# Reshaping a nanobody against a bacterial DNA repair protein

The target was a DNA repair protein from Pseudomonadota, or possibly one domain of it. All structures and effects on binding described here were computed, not measured.

Target sequence: MNTMTVDDFHATIEFDPELDMFRGEILGLNGGADFYGKNPKELRTELKRSLQTFLDVCKEKGIEPRRHIA

Starting nanobody: QVQLVESGGGLVQPGGSLRLSCAASGFTFRRYYVNWYRQVPGQGLEWVTSIDRHNDIDYADSVKGRFTVSRDNPKSTVSLQMNSLKPEDTGVYYCMALFTLGGPQVHWGQGTQVTVSS

Computed backbone of the complex, before any changes:
Amino acid sequence: MNTMTVDDFHATIEFDPELDMFRGEILGLNGGADFYGKNPKELRTELKRSLQTFLDVCKEKGIEPRRHIA
Amino acid sequence: QVQLVESGGGLVQPGGSLRLSCAASGFTFRRYYVNWYRQVPGQGLEWVTSIDRHNDIDYADSVKGRFTVSRDNPKSTVSLQMNSLKPEDTGVYYCMALFTLGGPQVHWGQGTQVTVSS
């Protein structure tokens, strides 16, 4: 399984045949966030967008964004 | 017009069970991440569980083994079965749907009250 990292957040990448795109899933969140792209550059861009949206929601609602995994 | 509506809250004794439902309309539900959060008095929301479009599920440690989330895409619903309820589970439960294809969108329900008390 392929991985990608932005700003110390890690994501797993896999092909989504239903959409004919790559899907990323950001790990270690108190919540869920994914993103889609056709190539590594798009994936990195969409990871940043999705992560920022999730972090903004967390700030607005007082949610701790990171999960501590034992 | 996107809408999420929670239901199934109520008053229950410790050790009891409740089943919450989150019903969606106005969008292609099967592609959304769905999260459950609960209101902690005097603080922000606490994450409870998440279910993605492929039925990959994560739970907060405080509810593992007691809560079960599931989704029914034909009915555009996500359910949260809550067993072995404790007074600490008391709060307003919100569902949240996240969709990121074509740009991130976040939708919240109005909340449903769960009270666990003798």

Numbering runs sequentially along each chain, without an antibody scheme. In the starting design, CDR1 residues Y33 and N35 lay over the target's G31–D34 stretch. In CDR2, D52 paired with target R23, R53 with target D16 and E18, and D58 with target R67. CDR3 reached from the target's A33–Y36 strand to the helix carrying R49, T53 and V57, while framework residues Y37, L45, W47 and W108 extended the interface. This was the first working design, replaced only when a mutant was predicted to improve on it.

1. The H54R and D58E mutant was predicted to bind about as well as the working design. In CDR2, R54 gained a salt bridge to target E14 but sat near the positive target R23, which may have cancelled the benefit. E58 simply preserved the bridge to target R67.

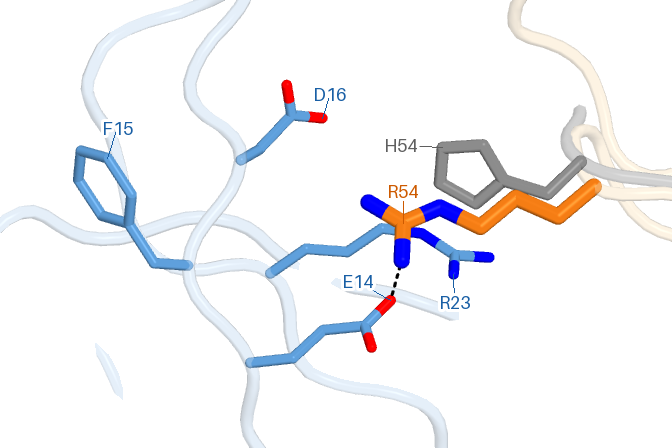
H54R, with the old side chain in gray, the new one in orange, and target E14, F15, D16 and R23 in blue. Throughout, dashed lines are the polar contacts of just the one model drawn; the discussion ignores those that don't recur across predictions.

2. Given S50A and L98K, the model expected diminished binding. Binder position 50 lost its faint touch on target G31 and G32. In CDR3, leucine had rested against target A33, whereas lysine only grazed that area, perhaps a poor home for a charge.

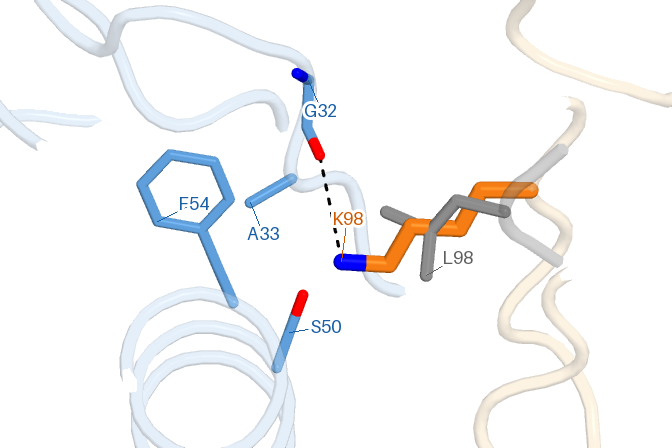
L98K beside target G32, A33, S50 and F54.

3. When G103P was made, the nanobody was predicted to bind better, and this became the working design. Like glycine, proline hardly touched target R49, but the backbone of neighboring G102 gained a hydrogen bond to it, and binder S50 gained one to target G32. Proline restricts backbone motion, so it may have held CDR3 in a useful shape.

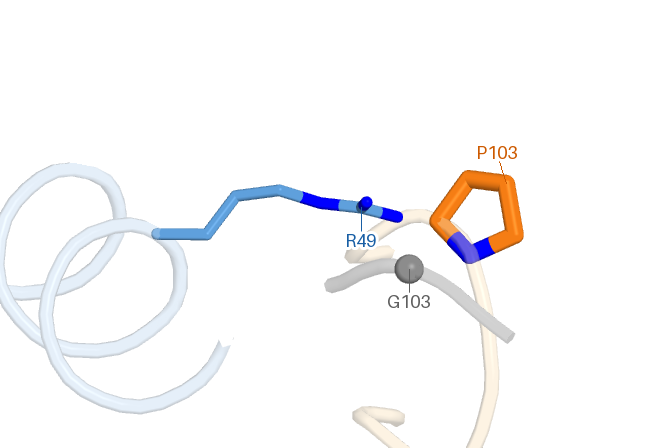
G103P near target R49.

4. T100S came out about equivalent to the working design in predicted binding. Serine kept threonine's contact and hydrogen bonds with target D34, suggesting that the extra methyl group was dispensable at this CDR3 position. Threonine stayed.

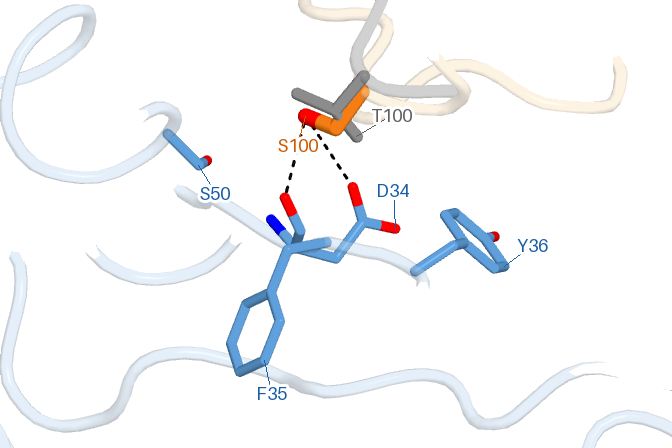
T100S with target D34, F35, Y36 and S50.

5. L101F and V106M produced looser modelled binding than the working design. In CDR3, F101 kept target Y36 but traded L19 for M21, while M106 still met target V57. The hydrogen bonds from binder S50 and G102 disappeared, hinting that the larger side chains shifted the fit.

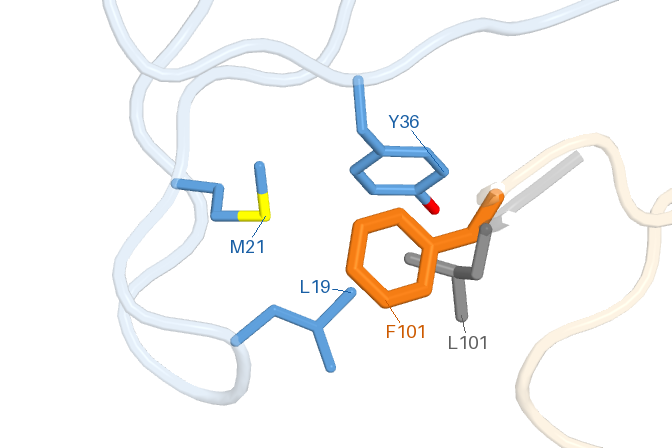
L101F among target L19, M21 and Y36.

6. With R31Q, G102S and P104R introduced, predicted affinity fell. Position 31 had no steady contact before or after. S102 and R104 both reached target E46, but the backbone hydrogen bonds linking binder 102 to target R49 and binder T100 to target D34 were lost. Even a new salt bridge apparently could not make up for a disturbed CDR3.

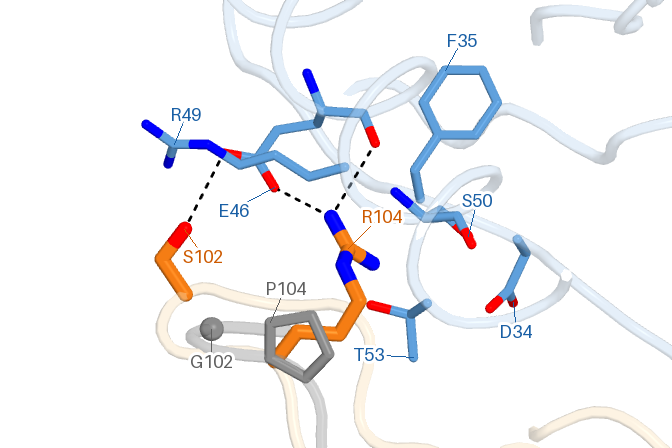
P104R and G102S with target residues including E46, R49, S50 and T53.

7. The N35S, T100W and L101W mutant was expected to bind less tightly than the working design. The shorter S35 lost the hydrogen bond to target G32. W100 gave up target D34 to lean on Y36, and W101 left target L19 and Y36, only brushing M21. Bulk seemed a poor substitute for well-placed polar groups.

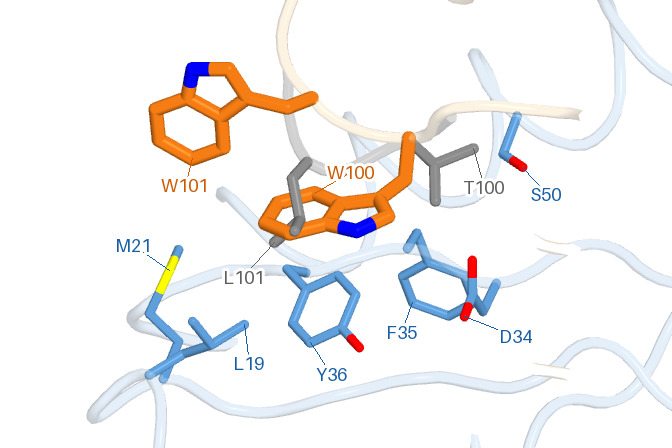
T100W and L101W near target L19, M21, D34 and Y36.

8. For S50H and V106L, the model anticipated reduced binding. H50 bonded to the target backbone at G31 instead of G32. L106 scarcely reached target V57, and framework W108 lost that contact too, which may have loosened the hold on the helix.

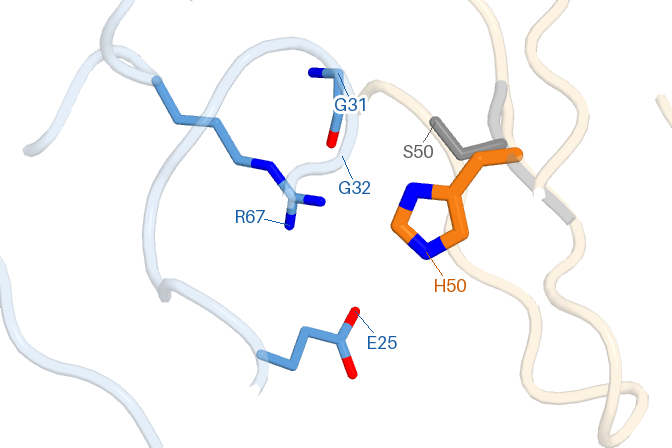
S50H beside target E25, G31, G32 and R67.

9. Once S50D, R53K and L101F were made, the nanobody was predicted to bind worse. D50 exchanged the bond to target G32 for a salt bridge to R67, K53 kept target D16 but lost E18, and F101 added target M21. Binder G102 also released target R49, so the losses may have outweighed the gains.

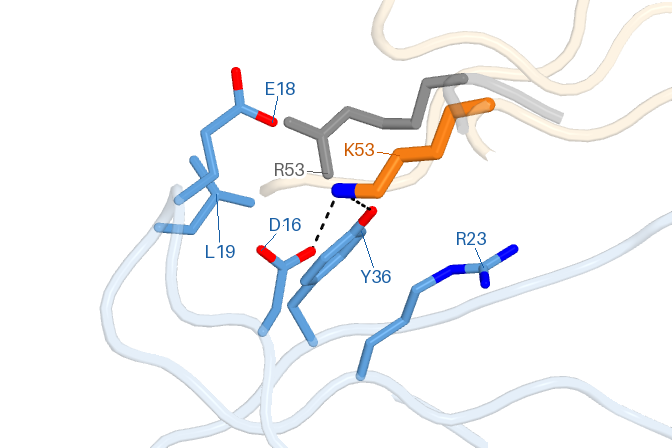
R53K with target D16, E18, L19, R23 and Y36.

10. Against the working design, D52E with V106T was computed to be weaker. E52 still paired with target R23, and T106 still touched target V57, though with a polar group beside a greasy one. The hydrogen bonds lost from binder S50 and G102 may also have mattered.

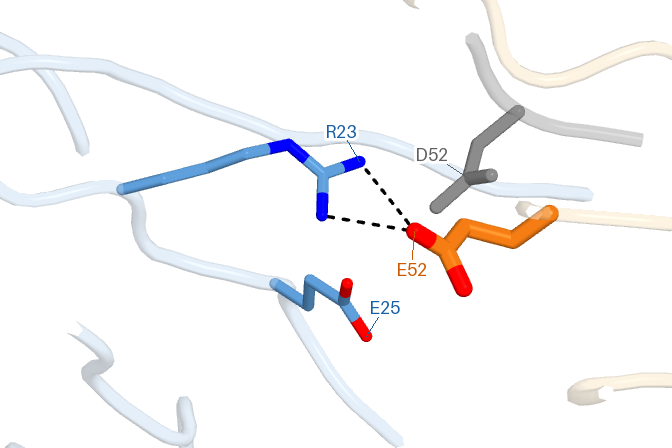
D52E near target R23 and E25.

11. Y33A produced looser predicted binding. This CDR1 tyrosine had hydrogen-bonded to target E25 and covered target G32, A33 and D34. Alanine made no lasting contact, suggesting that the position needed a side chain long enough to reach them.

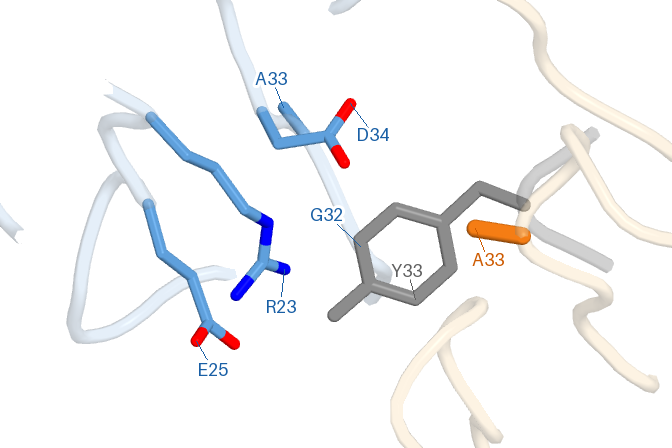
Y33A facing target R23, E25, G32, A33 and D34.

12. With S50T, D52E and R53I in CDR2, predicted affinity held roughly steady. T50 touched target G31 instead of bonding to G32, E52 lost the bridge to target R23, and I53 settled against that arginine, abandoning target D16, E18 and Y36. Binder R31 took over both acids, plausibly compensating.

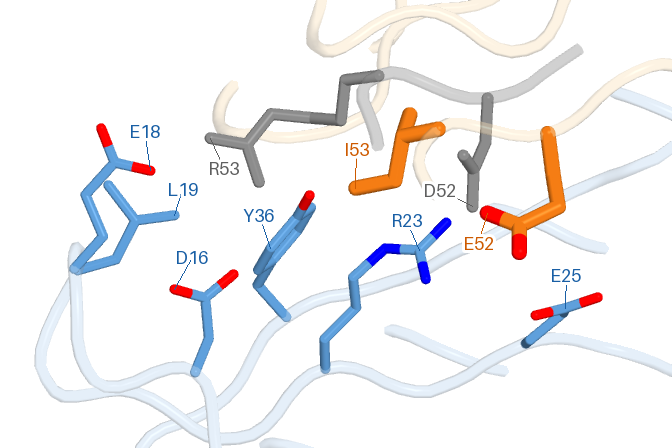
R53I and D52E with target D16, E18, R23, E25 and Y36.

13. The S50D, R53K and P104L mutant was predicted to bind less tightly. D50 added a bridge to target R67, K53 lost target E18, and L104 added target S50 to its helix contacts. Contacts mostly grew, so they did not readily explain the decline.

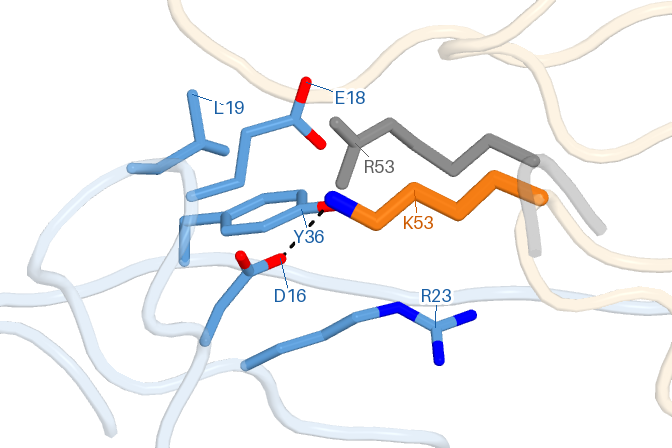
R53K near target D16, E18, L19, R23 and Y36.

14. Given L98M and T100S, the model expected improved binding, and both joined G103P in the working design. M98 kept target A33 and also reached T53 and F54 on the helix. S100 kept its bond to the target D34 backbone but swapped that residue's side chain for target S50. Since T100S alone had been neutral, the flexible, nonpolar methionine was the likelier contributor.

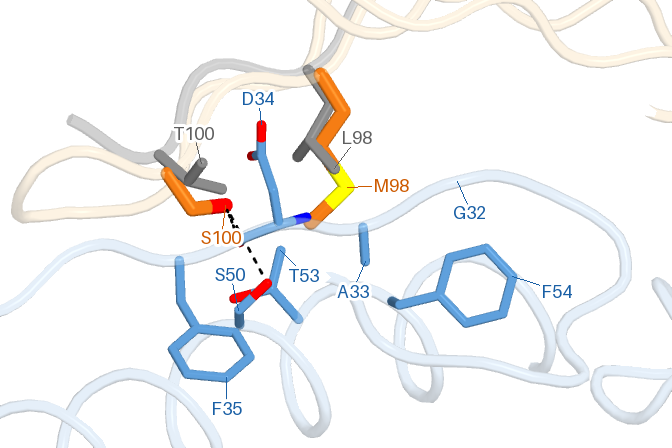
T100S and L98M with target A33, D34, S50, T53 and F54.

15. When Y33R was made, the nanobody was predicted to bind about equally well, so tyrosine stayed. Arginine formed salt bridges with target E25 and D34 but covered less of the strand and approached the like-charged target R23. These effects may have balanced.

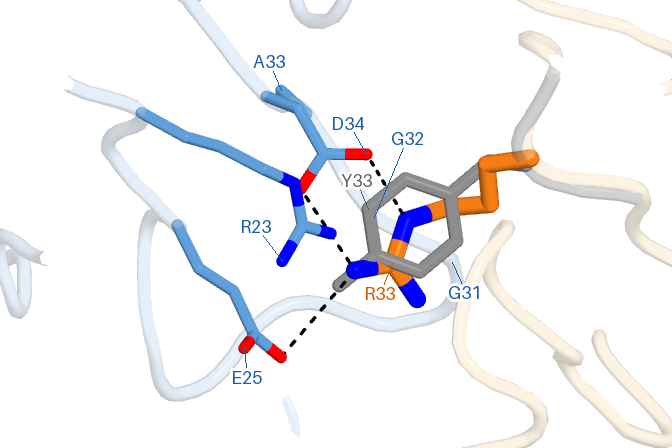
Y33R beside target R23, E25, G32 and D34.

16. R30K with N35K was modelled as weaker than the working design. In CDR1, K30 lost the bridge to target E18, while K35 added a bond to the target G31 backbone. Binder R31 also let go of E18, and R53 of target Y36, so a looser grip on that patch was a possible cause.

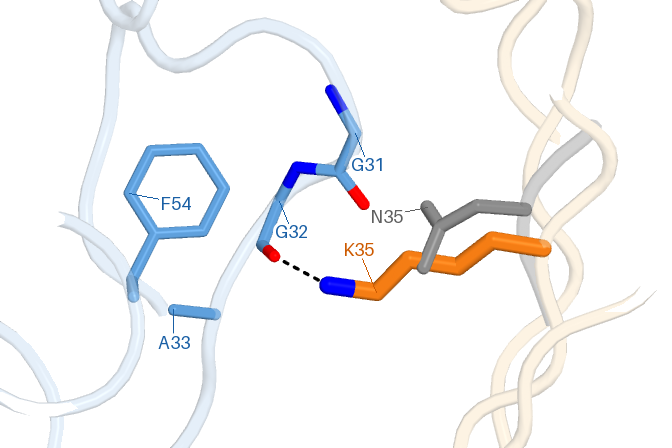
N35K near target G31, G32, A33 and F54.

17. R31T produced roughly equivalent predicted binding and was not kept. Threonine lost the salt bridge to target E18, but binder R30 and R53 still paired with that acid, probably making R31 redundant here.

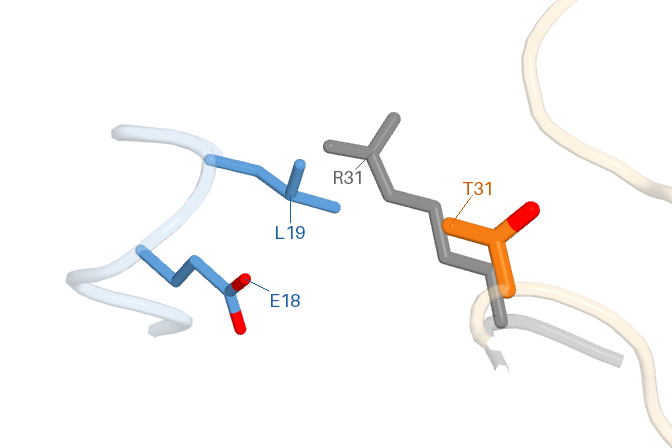
R31T with target E18 and L19.

18. With Y33R, R53M and H54Y introduced, predicted affinity rose, and all three entered the working design. R33 bridged target E25 and D34. M53 gave up arginine's polar bonds but stayed against target R23, joined by Y54 where histidine had only grazed it. Binder R31 now engaged target D16, L19 and Y36 as well as E18. Uncharged neighbors may have suited R23, but Y33R alone had been neutral and the other replacements were not tested singly.

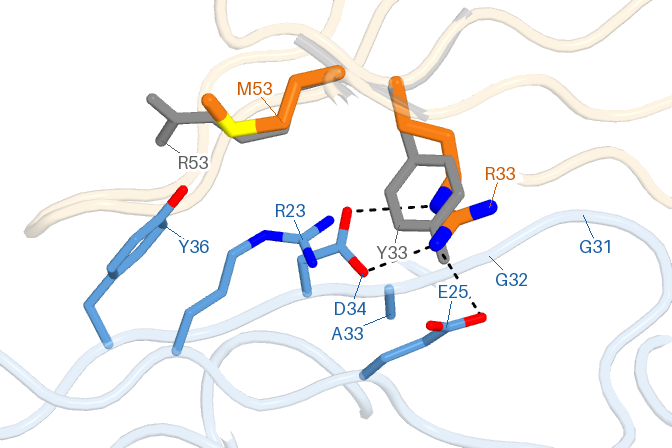
Y33R and R53M with target R23, E25, G32, D34 and Y36.

19. The G102D mutant was expected to bind less tightly than the working design. Aspartate replaced glycine's backbone hydrogen bond to target R49 with a salt bridge. The charges matched, but this CDR3 position may have depended on a backbone shape that glycine adopts more easily.

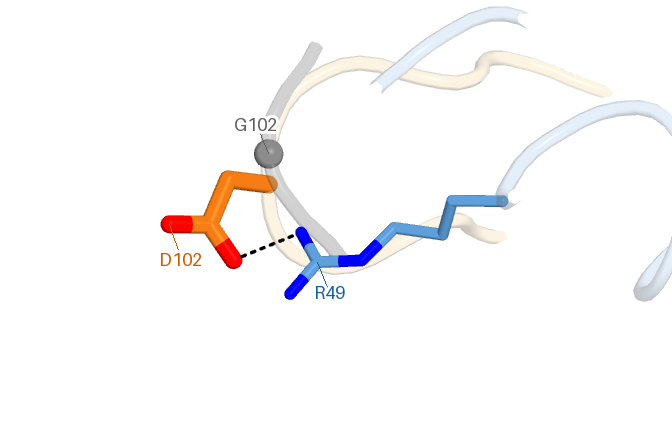
G102D beside target R49.

The best design came from mutant 18 and carried Y33R, R53M, H54Y, L98M, T100S and G103P. It was predicted to bind far better than the start, with a confidently modelled interface.

Final sequence: QVQLVESGGGLVQPGGSLRLSCAASGFTFRRYRVNWYRQVPGQGLEWVTSIDMYNDIDYADSVKGRFTVSRDNPKSTVSLQMNSLKPEDTGVYYCMAMFSLGPPQVHWGQGTQVTVSS

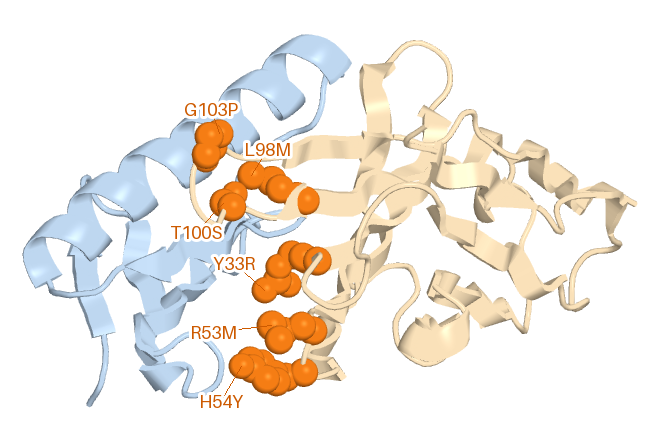
The final complex, with the target in pale blue, the binder in pale orange, and side chains that differ from the start as orange spheres.

The predictions favored a binder that met the target's acids with arginines: R30 and R31 at the D16/E18 patch, and R33 at E25 and D34. Tyrosine also served at binder position 33, but alanine did not. Around target R23, the favored arrangement was an acidic D52 with uncharged M53 and Y54, while an acid at binder 58 paired with target R67. Framework Y37, L45, W47 and W108 stayed in contact, though they were never varied.

In CDR3, the predictions favored methionine at 98 against the target helix, a small hydroxyl side chain at 100, leucine at 101, glycine-proline-proline at 102–104 and valine at 106. They argued against aspartate at 102 and, less certainly because these came in combinations, against lysine at 98, aromatics at 100 or 101, histidine or aspartate at binder 50, and replacing N35. A new salt bridge was no guarantee of better predicted binding, and loop shape and close nonpolar contact appeared to matter at least as much.